The antibody Fv covered a mixed surface of ThiS, a sulfur carrier protein from Staphylococcus: exposed strands, the end of a helix and adjoining loops, with hydrophobic side chains lying among acidic ones.

Target sequence: MVNTKEVSLMNLNINGDAFEIDRLMTIAELIECLEIEGKRIAIELNGQVIKRSLWPTYTLSDNDQIEILEFVGGG

Starting Fv: VH: EVQLVESGGGVVQPGGSLRLSCVASGFTVSDATINWVRQAPGKGLEWVAFVKFKGNIRYYAESVRGRFTISRDDSKNTVFLQMDSLRPEDTAIYYCAKANRDGSRRPYSRVLGHWGQGTLVTVSS VL: QSALTQPASVSGSPGQSITISCTGTTSDVGDSTKFSWYQQHPGKAPKAIIFDNSKRPSGISNRFSGSKFGNTASLTISGLQAEDEADYYCAAGANLALLLFGGGTKVTVL

Computed backbone of the complex, before any changes:
């Protein structure tokens, strides 16, 4: 049986920096783990903006390139 | 009361390895972001690595990437720093520090509100 | 070589105010970057005294105040006392992962 810890090790590039993560997760889960307020951000994944409605179900893949953009003008 | 206690420092030859421990009390390490920060003798502070809560998200300073590994043992409420391929420039006091969570969820906001006493690592040739 | 530039030392007489500057480059510091400040007495661990540019943790005297303008953070100590003699470090979160420290400023009380 595959060890879930070994399967869960994943590398993500977030805002230009490499992060190691020990499980598969969705965009929504990543935002929660990073403790970021989702109302004030947009997500660009591998050069493509991902709709907020997809965040709960969009599963991240190893070596995904993520840009988190914060909106400062909207409350 | 939040407390962090580092241990595992010592003297090692270049190319050697050490494992530092940071034992936490007053909070659960799996609910917090724990950082390692080092200070070479007579020098300033240098951030080394963190592990964020939930998901065990880990990140390393470029100077230690590939040589150091941060990990967590939740059953012992402890964070570790495995240091391999040690160099003389890794000589420092190593502190573990807890990032405060104050309701701010901004990507660029971070404060190290609780620090341990540090443990000395000497890499002598 | 710290990414944040601080003066090496600042001095003042008891009762006076001093200010320590901390300047980053535009590549490391932006409009949303938040600065923190740490005090370190000899032989002791650092202690946070300012976070989010200007807020004080519980238990920190209101003699310490912080501000940010552009790429520069400032720590002001008013009513300088002998116990304020220490090293002071600014720090900034450049992104989600990287915390940049200044090189430190030794404060001497004359």
């Amino acid at each position: 049986m595959v060890n879930t810890k070994e399967v869960s090790l994943m590398n993500l590039n977030i805002n230009g920096d490499a992060f190691e993560i020990d499980r598969l997760m969705t965009i929504a889960e990543l935002i929660e783990c990073l403790e970021i307020e989702g109302k004030r951000i947009a997500i660009e994944l591998n050069g493509q903006v991902i709709k907020r409605s997809l965040w709960p179900t969009y599963t991240l893949s190893d070596n995904d390139q993520i840009e988190i953009l914060e909106f400062v003008g909207g409350g | 009361e939040v407390q962090l206690v580092e241990s595992g420092g010592g003297v090692v030859q270049p190319g050697g390895s050490l494992r530092l421990s940071c034992v936490a009390s007053g909070f659960t390490v799996s609910d917090a972001t724990i950082n390692w920060v080092r200070q070479a003798p007579g020098k300033g502070l240098e951030w080394v690595a963190f592990v964020k809560f939930k998901g065990n998200i880990r990140y390393y300073a470029e100077s230690v990437r590939g040589r150091f590994t941060i990990s967590r043992d939740d059953s012992k409420n402890t964070v570790f720093l495995q240091m391999d391929s040690l160099r003389p420039e890794d000589t420092a006091i190593y502190y573990c520090a807890k990032a405060n969570r104050d309701g701010s969820r901004r990507p660029y906001s971070r404060v190290l509100g609780h620090w341990g006493q540090g443990t000395l690592v000497t890499v002598s040739s | 070589q710290s990414a944040l530039t601080q003066p090496a030392s600042v001095s003042g007489s008891p009762g006076q105010s001093i200010t320590i500057s901390c300047t980053g480059t535009t590549s490391d510091v932006g409009d949303s970057t938040k600065f923190s400040w740490y005090q370190q007495h000899p032989g002791k661990a650092p202690k946070a005294i300012i976070f989010d540019n200007s807020k004080r943790p519980s238990g920190i005297s209101n003699r310490f105040s912080g501000s940010k303008f552009g790429n520069t953070a400032s720590l002001t100590i008013s009513g300088l006392q002998a116990e304020d003699e220490a090293d002071y470090y600014c720090a900034a979160g450049a992104n989600l992962a990287l915390l940049l420290f200044g090189g430190g400023t030794k404060v001497t009380v004359l």

All structures and binding effects here were computed, and none was measured. Binder residues carry HC (heavy chain) or LC (light chain), numbered sequentially along each chain; untagged residues belong to ThiS. Each candidate was compared with the parent, the best design up to that point.

## HC I57Q and R58K

In CDR-H2, HC Ile57 packed against Phe19, Ile21, Cys33 and Leu34, while HC Arg58 held Glu20 through a backbone hydrogen bond and a salt bridge. Predicted binding was weaker with the two swaps. No reliable pose emerged; a polar amide may have suited the hydrophobic patch poorly, though the lysine could also have contributed.

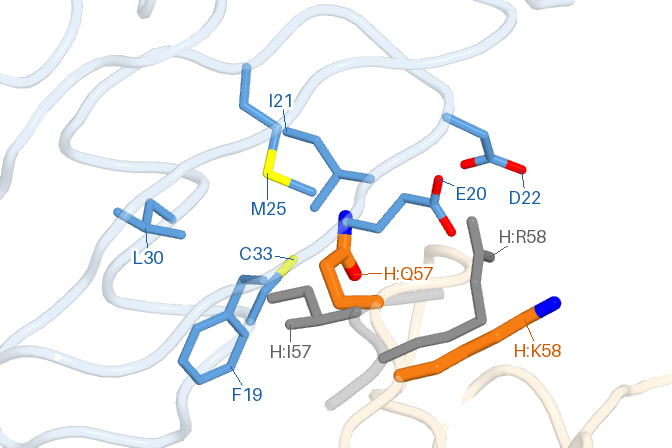
HC I57Q and R58K near Phe19, Glu20, Ile21 and Cys33, with old side chains gray, new ones orange and target residues blue. In every panel, a dashed line is a polar contact in that particular model; the discussion ignores those that don't recur across predictions.

## HC G55D and P107F

HC Gly55 made a backbone hydrogen bond with Asp22, and HC Pro107 in CDR-H3 had no lasting contact. This candidate outperformed the start in silico and became the parent. HC Asp55 formed a salt bridge with Arg23 and touched Cys33, while HC Phe107 covered Ile36, Ile68 and Glu70. Either charge pairing or added hydrophobic burial could explain the gain.

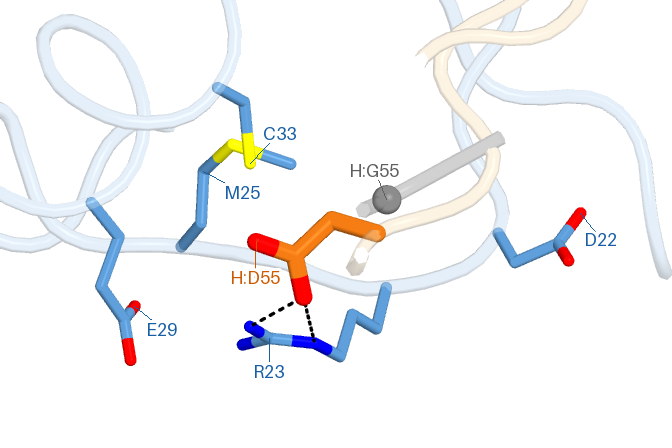
HC G55D beside Asp22, Arg23 and Cys33.

## HC D55G and LC S32G

HC Asp55 paired with Arg23, and LC Ser32 in CDR-L1 grazed Glu70. The predicted effect was negative. The complex could not be placed with confidence, and losing the Arg23 partner was one plausible cause.

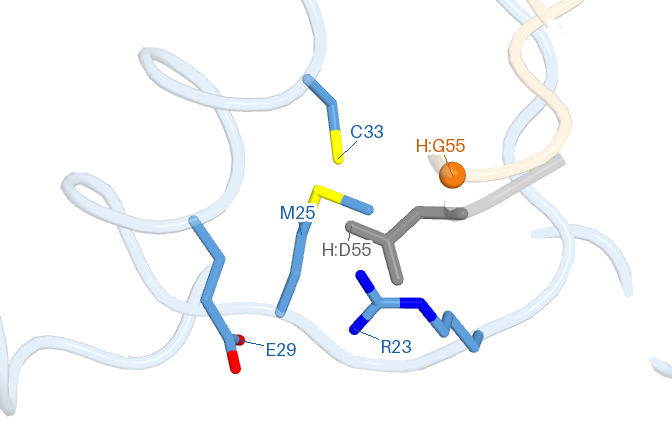
HC D55G near Arg23, Met25 and Cys33.

## HC K54E and F107Y

HC Lys54 had a salt bridge with Glu32, and HC Phe107 rested on Ile36, Ile68 and Glu70. The candidate was a far poorer predicted binder. Its pose was uncertain, but an acid facing Glu32 and a hydroxyl among isoleucines were both possible liabilities.

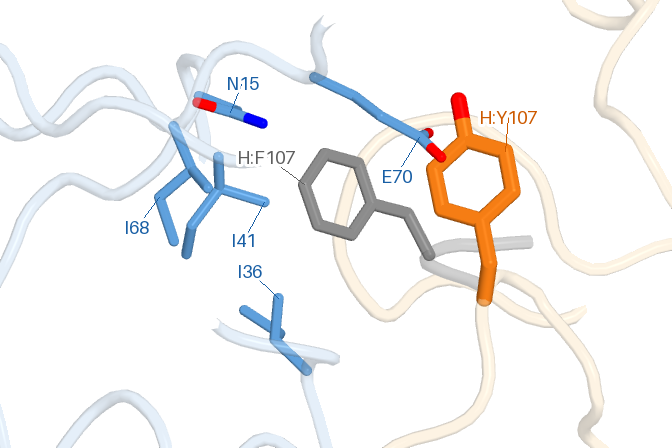
HC F107Y, laid onto the parent's pose, near Ile36, Ile68 and Glu70.

## HC S104N

HC Ser104 in CDR-H3 made no steady contact with ThiS. Predicted binding was essentially unchanged, and the parent stayed. The asparagine found no partner either.

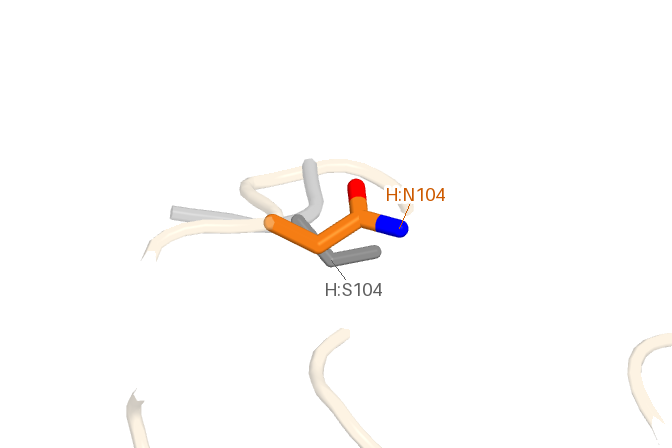
HC S104N, with no target residue close enough to draw.

## HC F53M

HC Phe53 in CDR-H2 lay against Glu32, Cys33 and Glu35 at the helix end. The swap was computed to be unfavorable. With no dependable pose, the reason stayed tentative: flexible methionine may have supported the loop less well than a rigid ring.

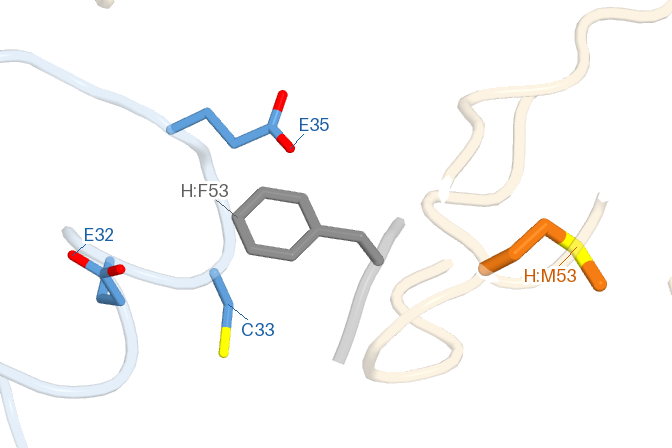
HC F53M beside Glu32, Cys33 and Glu35.

## HC F53Y and K54R

These swaps altered the same ring and the lysine paired with Glu32. Despite their conservative chemistry, the candidate underperformed badly in silico. Its placement was unresolved; the larger side chains may have crowded the helix end.

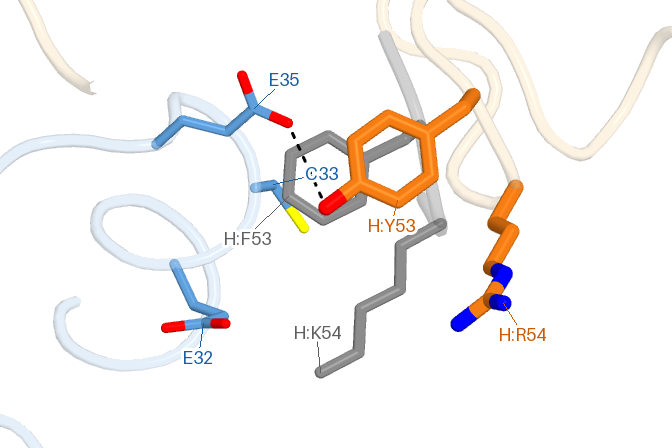
HC F53Y and K54R near Glu32, Cys33 and Glu35.

## HC I57L and Y59A

HC Ile57 now touched Phe19, Ile21, Met25 and Cys33. HC Tyr59 hydrogen-bonded to Asp17 and lay along Asp17, Ala18 and Phe19. Predicted binding was stronger, and both swaps were carried forward.

HC Leu57 reached Leu34 in place of Met25, and HC Ala59 kept only Phe19. In CDR-L3, LC Asn95 and LC Ala97 closed on Asp17, the latter with a backbone hydrogen bond. Removing the tyrosine perhaps made room for that loop, offsetting lost bonds to Glu32 and Asp22.

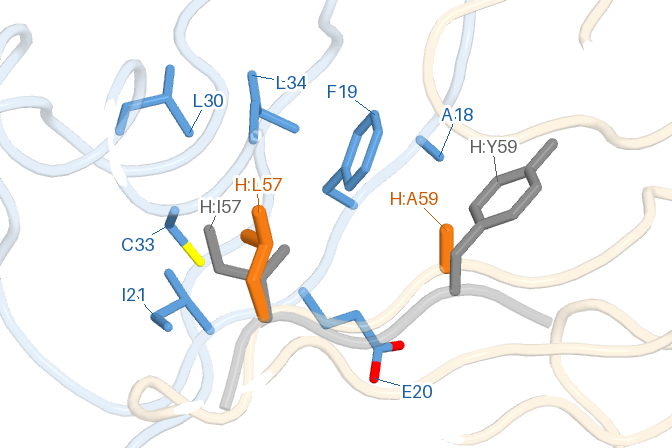
HC I57L and Y59A near Phe19, Ile21, Cys33 and Leu34.

## HC A59Y and LC G93A

HC Ala59 touched Phe19, while LC Gly93 had no regular partner. The pair gave a poorer predicted binder. The tyrosine regained its old contacts and LC Ala93 made none, but LC Ala97 lost its hydrogen bond to Asp17. This supported competition between the tyrosine and CDR-L3, although the second swap left room for doubt.

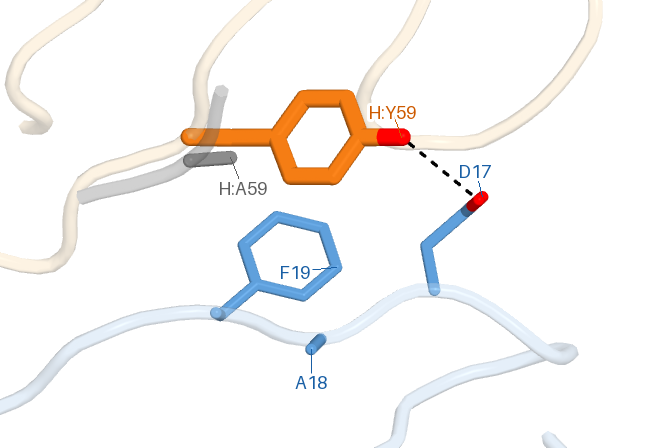
HC A59Y beside Asp17, Ala18 and Phe19.

## HC D55N

HC Asp55 paired with Arg23 and packed against Met25. The predicted effect was positive, making this candidate the parent. HC Asn55 hydrogen-bonded to Arg23 and kept Met25, although salt bridges to Glu35 and Glu20 disappeared elsewhere. A neutral amide probably retained a polar partner without bringing negative charge to an acidic surface.

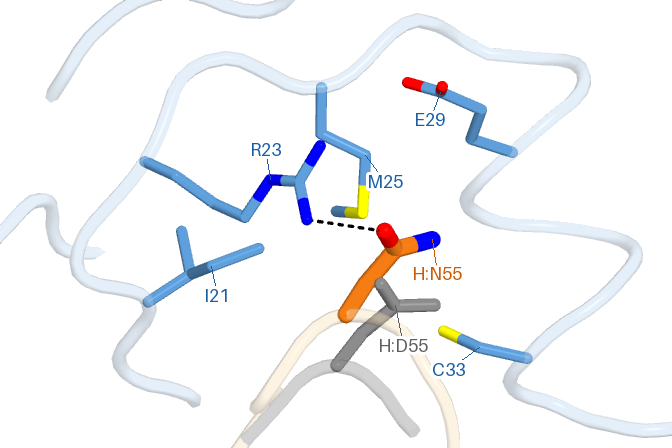
HC D55N near Arg23, Met25 and Glu29.

## LC L96R

LC Leu96 in CDR-L3 packed on Ile14 and Asn15, with a backbone hydrogen bond to Asp17. Arginine underperformed in silico. It turned to form a salt bridge with Glu70, leaving the leucine's contacts behind, and HC Phe107 lost Ile68. An exposed ion pair apparently did not repay the lost packing.

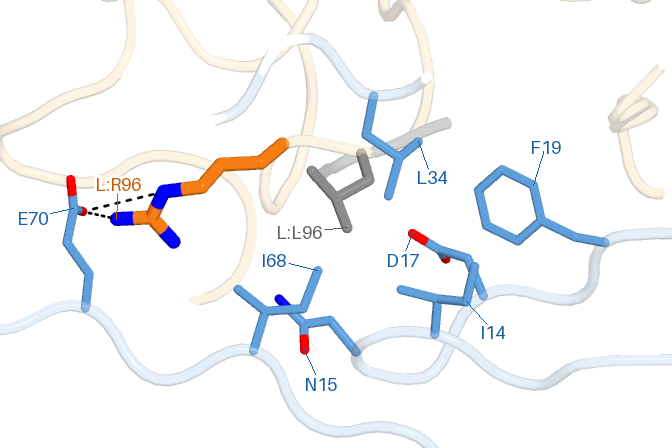
LC L96R among Ile14, Asn15, Asp17 and Glu70.

## LC N95D

LC Asn95 lay against Asp17 and hydrogen-bonded to it. Predicted binding was weaker with aspartate, which held no steady contact. The swap replaced a hydrogen-bond donor with a charge that Asp17 would be expected to repel.

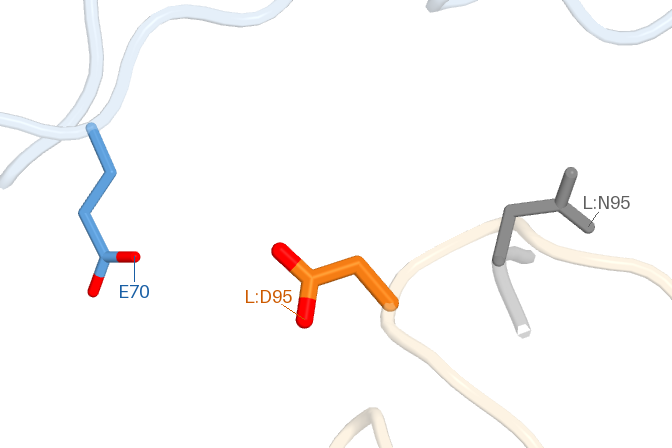
LC N95D, with the old binder laid onto the new pose and Glu70 drawn.

## HC N56F and R58S

HC Asn56 hydrogen-bonded to Asp22, and HC Arg58 bonded backbone to backbone with Glu20. Together the swaps were computed to be strongly unfavorable. No convincing pose was found. Removing a donor and a positive charge beside these two acids may have unsettled CDR-H2.

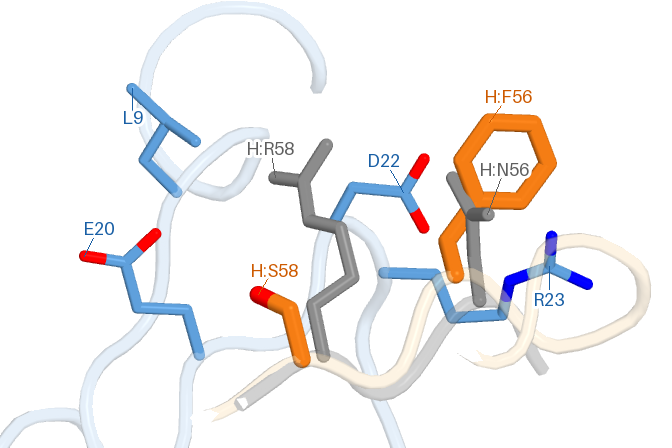
HC R58S and N56F near Glu20, Asp22 and Arg23.

## HC T33Y and S104A

HC Thr33 in CDR-H1 only brushed Glu35, and HC Ser104 remained free. Predicted binding was much weaker. HC Tyr33 packed on Glu35 and bonded to the Cys33 backbone, while HC Ala104 grazed Glu35. However, HC Lys52 lost Leu34, and HC Phe53 lost Glu32 and Cys33, suggesting that the bulky ring displaced CDR-H2 from the helix.

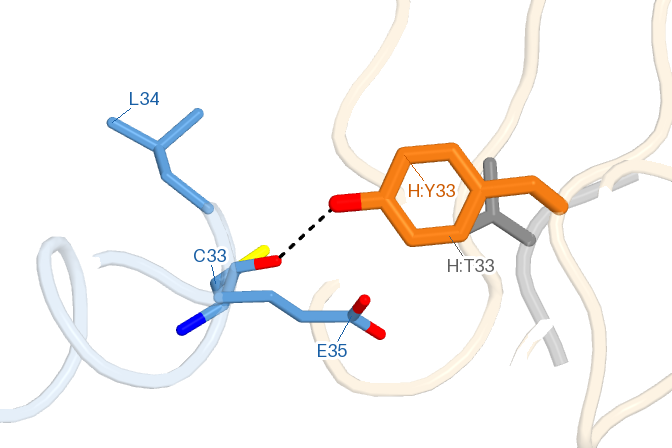
HC T33Y beside Cys33, Leu34 and Glu35.

## HC R105H and LC L96N

HC Arg105 in CDR-H3 packed along Glu35 and Glu37, and LC Leu96 covered Ile14 and Asn15. The candidate underperformed the parent in silico. Both new side chains only skimmed their surroundings, and HC Leu57 and HC Phe107 lost Leu34 and Ile68 respectively. Looser packing at either site could have been responsible.

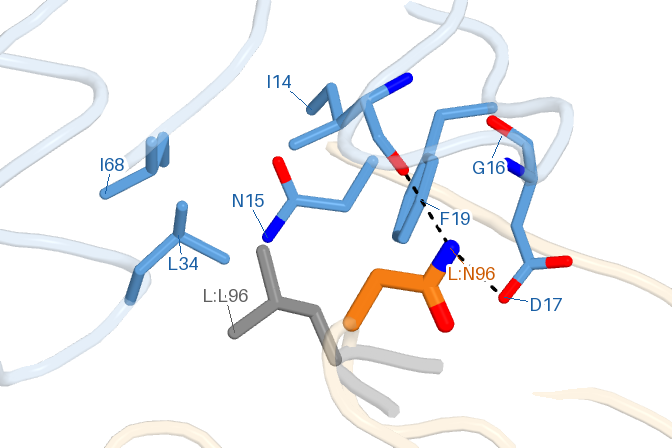
LC L96N near Ile14, Asn15 and Asp17.

## HC F53P

HC Phe53 still lay on Glu32, Cys33 and Glu35. Proline gave a better predicted binder and was kept. It touched only Glu35, but that acid gained a hydrogen bond from HC Thr33 and a salt bridge from HC Lys52. Unlike methionine or tyrosine, proline is compact and restrains the backbone, which may have positioned these neighbors better.

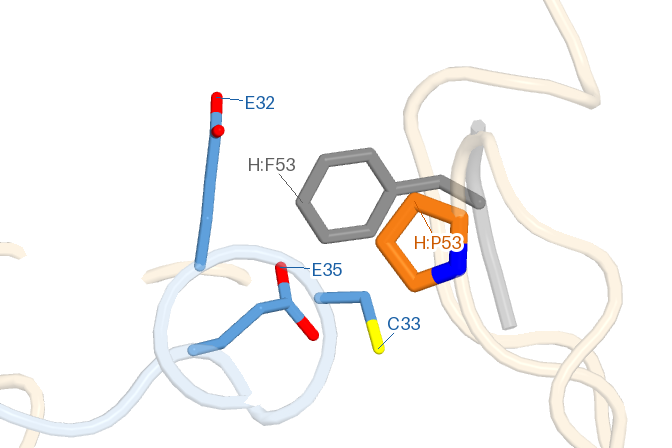
HC F53P beside Glu32, Cys33 and Glu35.

## HC K54T and LC S32D

HC Lys54 now had only a glancing contact with Arg23, as did LC Ser32 with Glu70. The predicted effect was negative. HC Thr54 stayed marginal, while LC Asp32 put a like charge close to Glu70. Repulsion was a likely cause, possibly compounded by losing the lysine's charge.

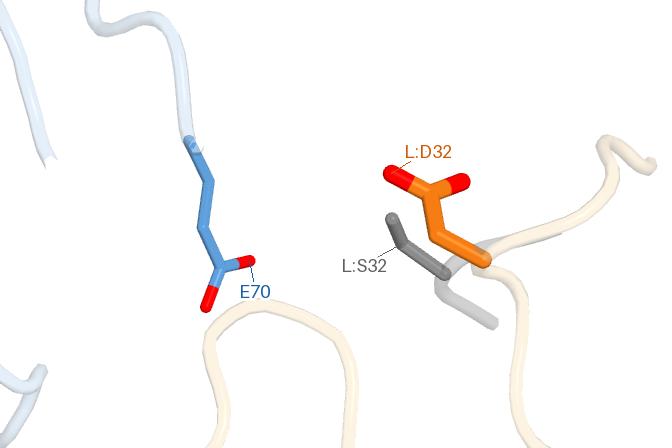
LC S32D near Glu70.

## HC T33L and LC L98K

HC Thr33 hydrogen-bonded to Glu35, and LC Leu98 lightly touched Asp17. This was a far poorer predicted binder. LC Lys98 made a backbone hydrogen bond to Asp17, but HC Leu33 lost contact, HC Pro53 left Glu35 and LC Leu96 left Ile14. Losing the threonine hydroxyl may have undone the arrangement around Glu35, though neither swap was tested alone.

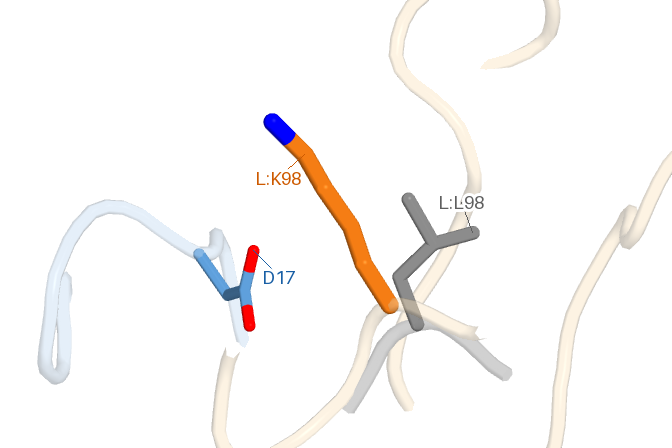
LC L98K near Asp17.

## The best design

The candidate that introduced HC F53P was best overall, carrying HC F53P, G55N, I57L, Y59A and P107F. Its predicted binding was much stronger than the start's, with moderate confidence in the modelled interface.

Final Fv: VH: EVQLVESGGGVVQPGGSLRLSCVASGFTVSDATINWVRQAPGKGLEWVAFVKPKNNLRAYAESVRGRFTISRDDSKNTVFLQMDSLRPEDTAIYYCAKANRDGSRRFYSRVLGHWGQGTLVTVSS VL: QSALTQPASVSGSPGQSITISCTGTTSDVGDSTKFSWYQQHPGKAPKAIIFDNSKRPSGISNRFSGSKFGNTASLTISGLQAEDEADYYCAAGANLALLLFGGGTKVTVL

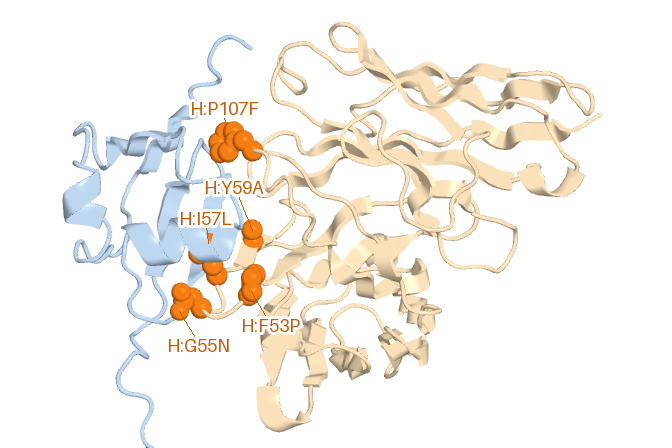
The final complex, with ThiS pale blue, the Fv pale orange and side chains differing from the start as orange spheres.

## What ThiS wants from a binder

The predictions favored hydrophobic side chains at three sites: HC Leu57 on Phe19, Ile21, Cys33 and Leu34; HC Phe107 on Ile36 and Ile68; and LC Leu96 on Ile14. HC Phe50 added cover over Phe19, and a small residue at HC 59 seemed to let CDR-L3 reach Asp17.

Around these patches, they favored donors and positive charges facing the acids: HC Thr33 and HC Lys52 at Glu35, HC Arg58 at Glu20 and Asp22, and LC Asn95 near Asp17, with HC Arg105 along Ile36 and Glu37. CDR-H2 did best with proline at HC 53 and neutral asparagine at HC 55.

They argued against acids near Asp17 or Glu70, polar replacements on the hydrophobic patches, and bulk at HC 33 or HC 59, though much of this evidence came from paired swaps. A new salt bridge or hydrogen bond did not improve predicted binding when it came at the cost of packing on Ile14.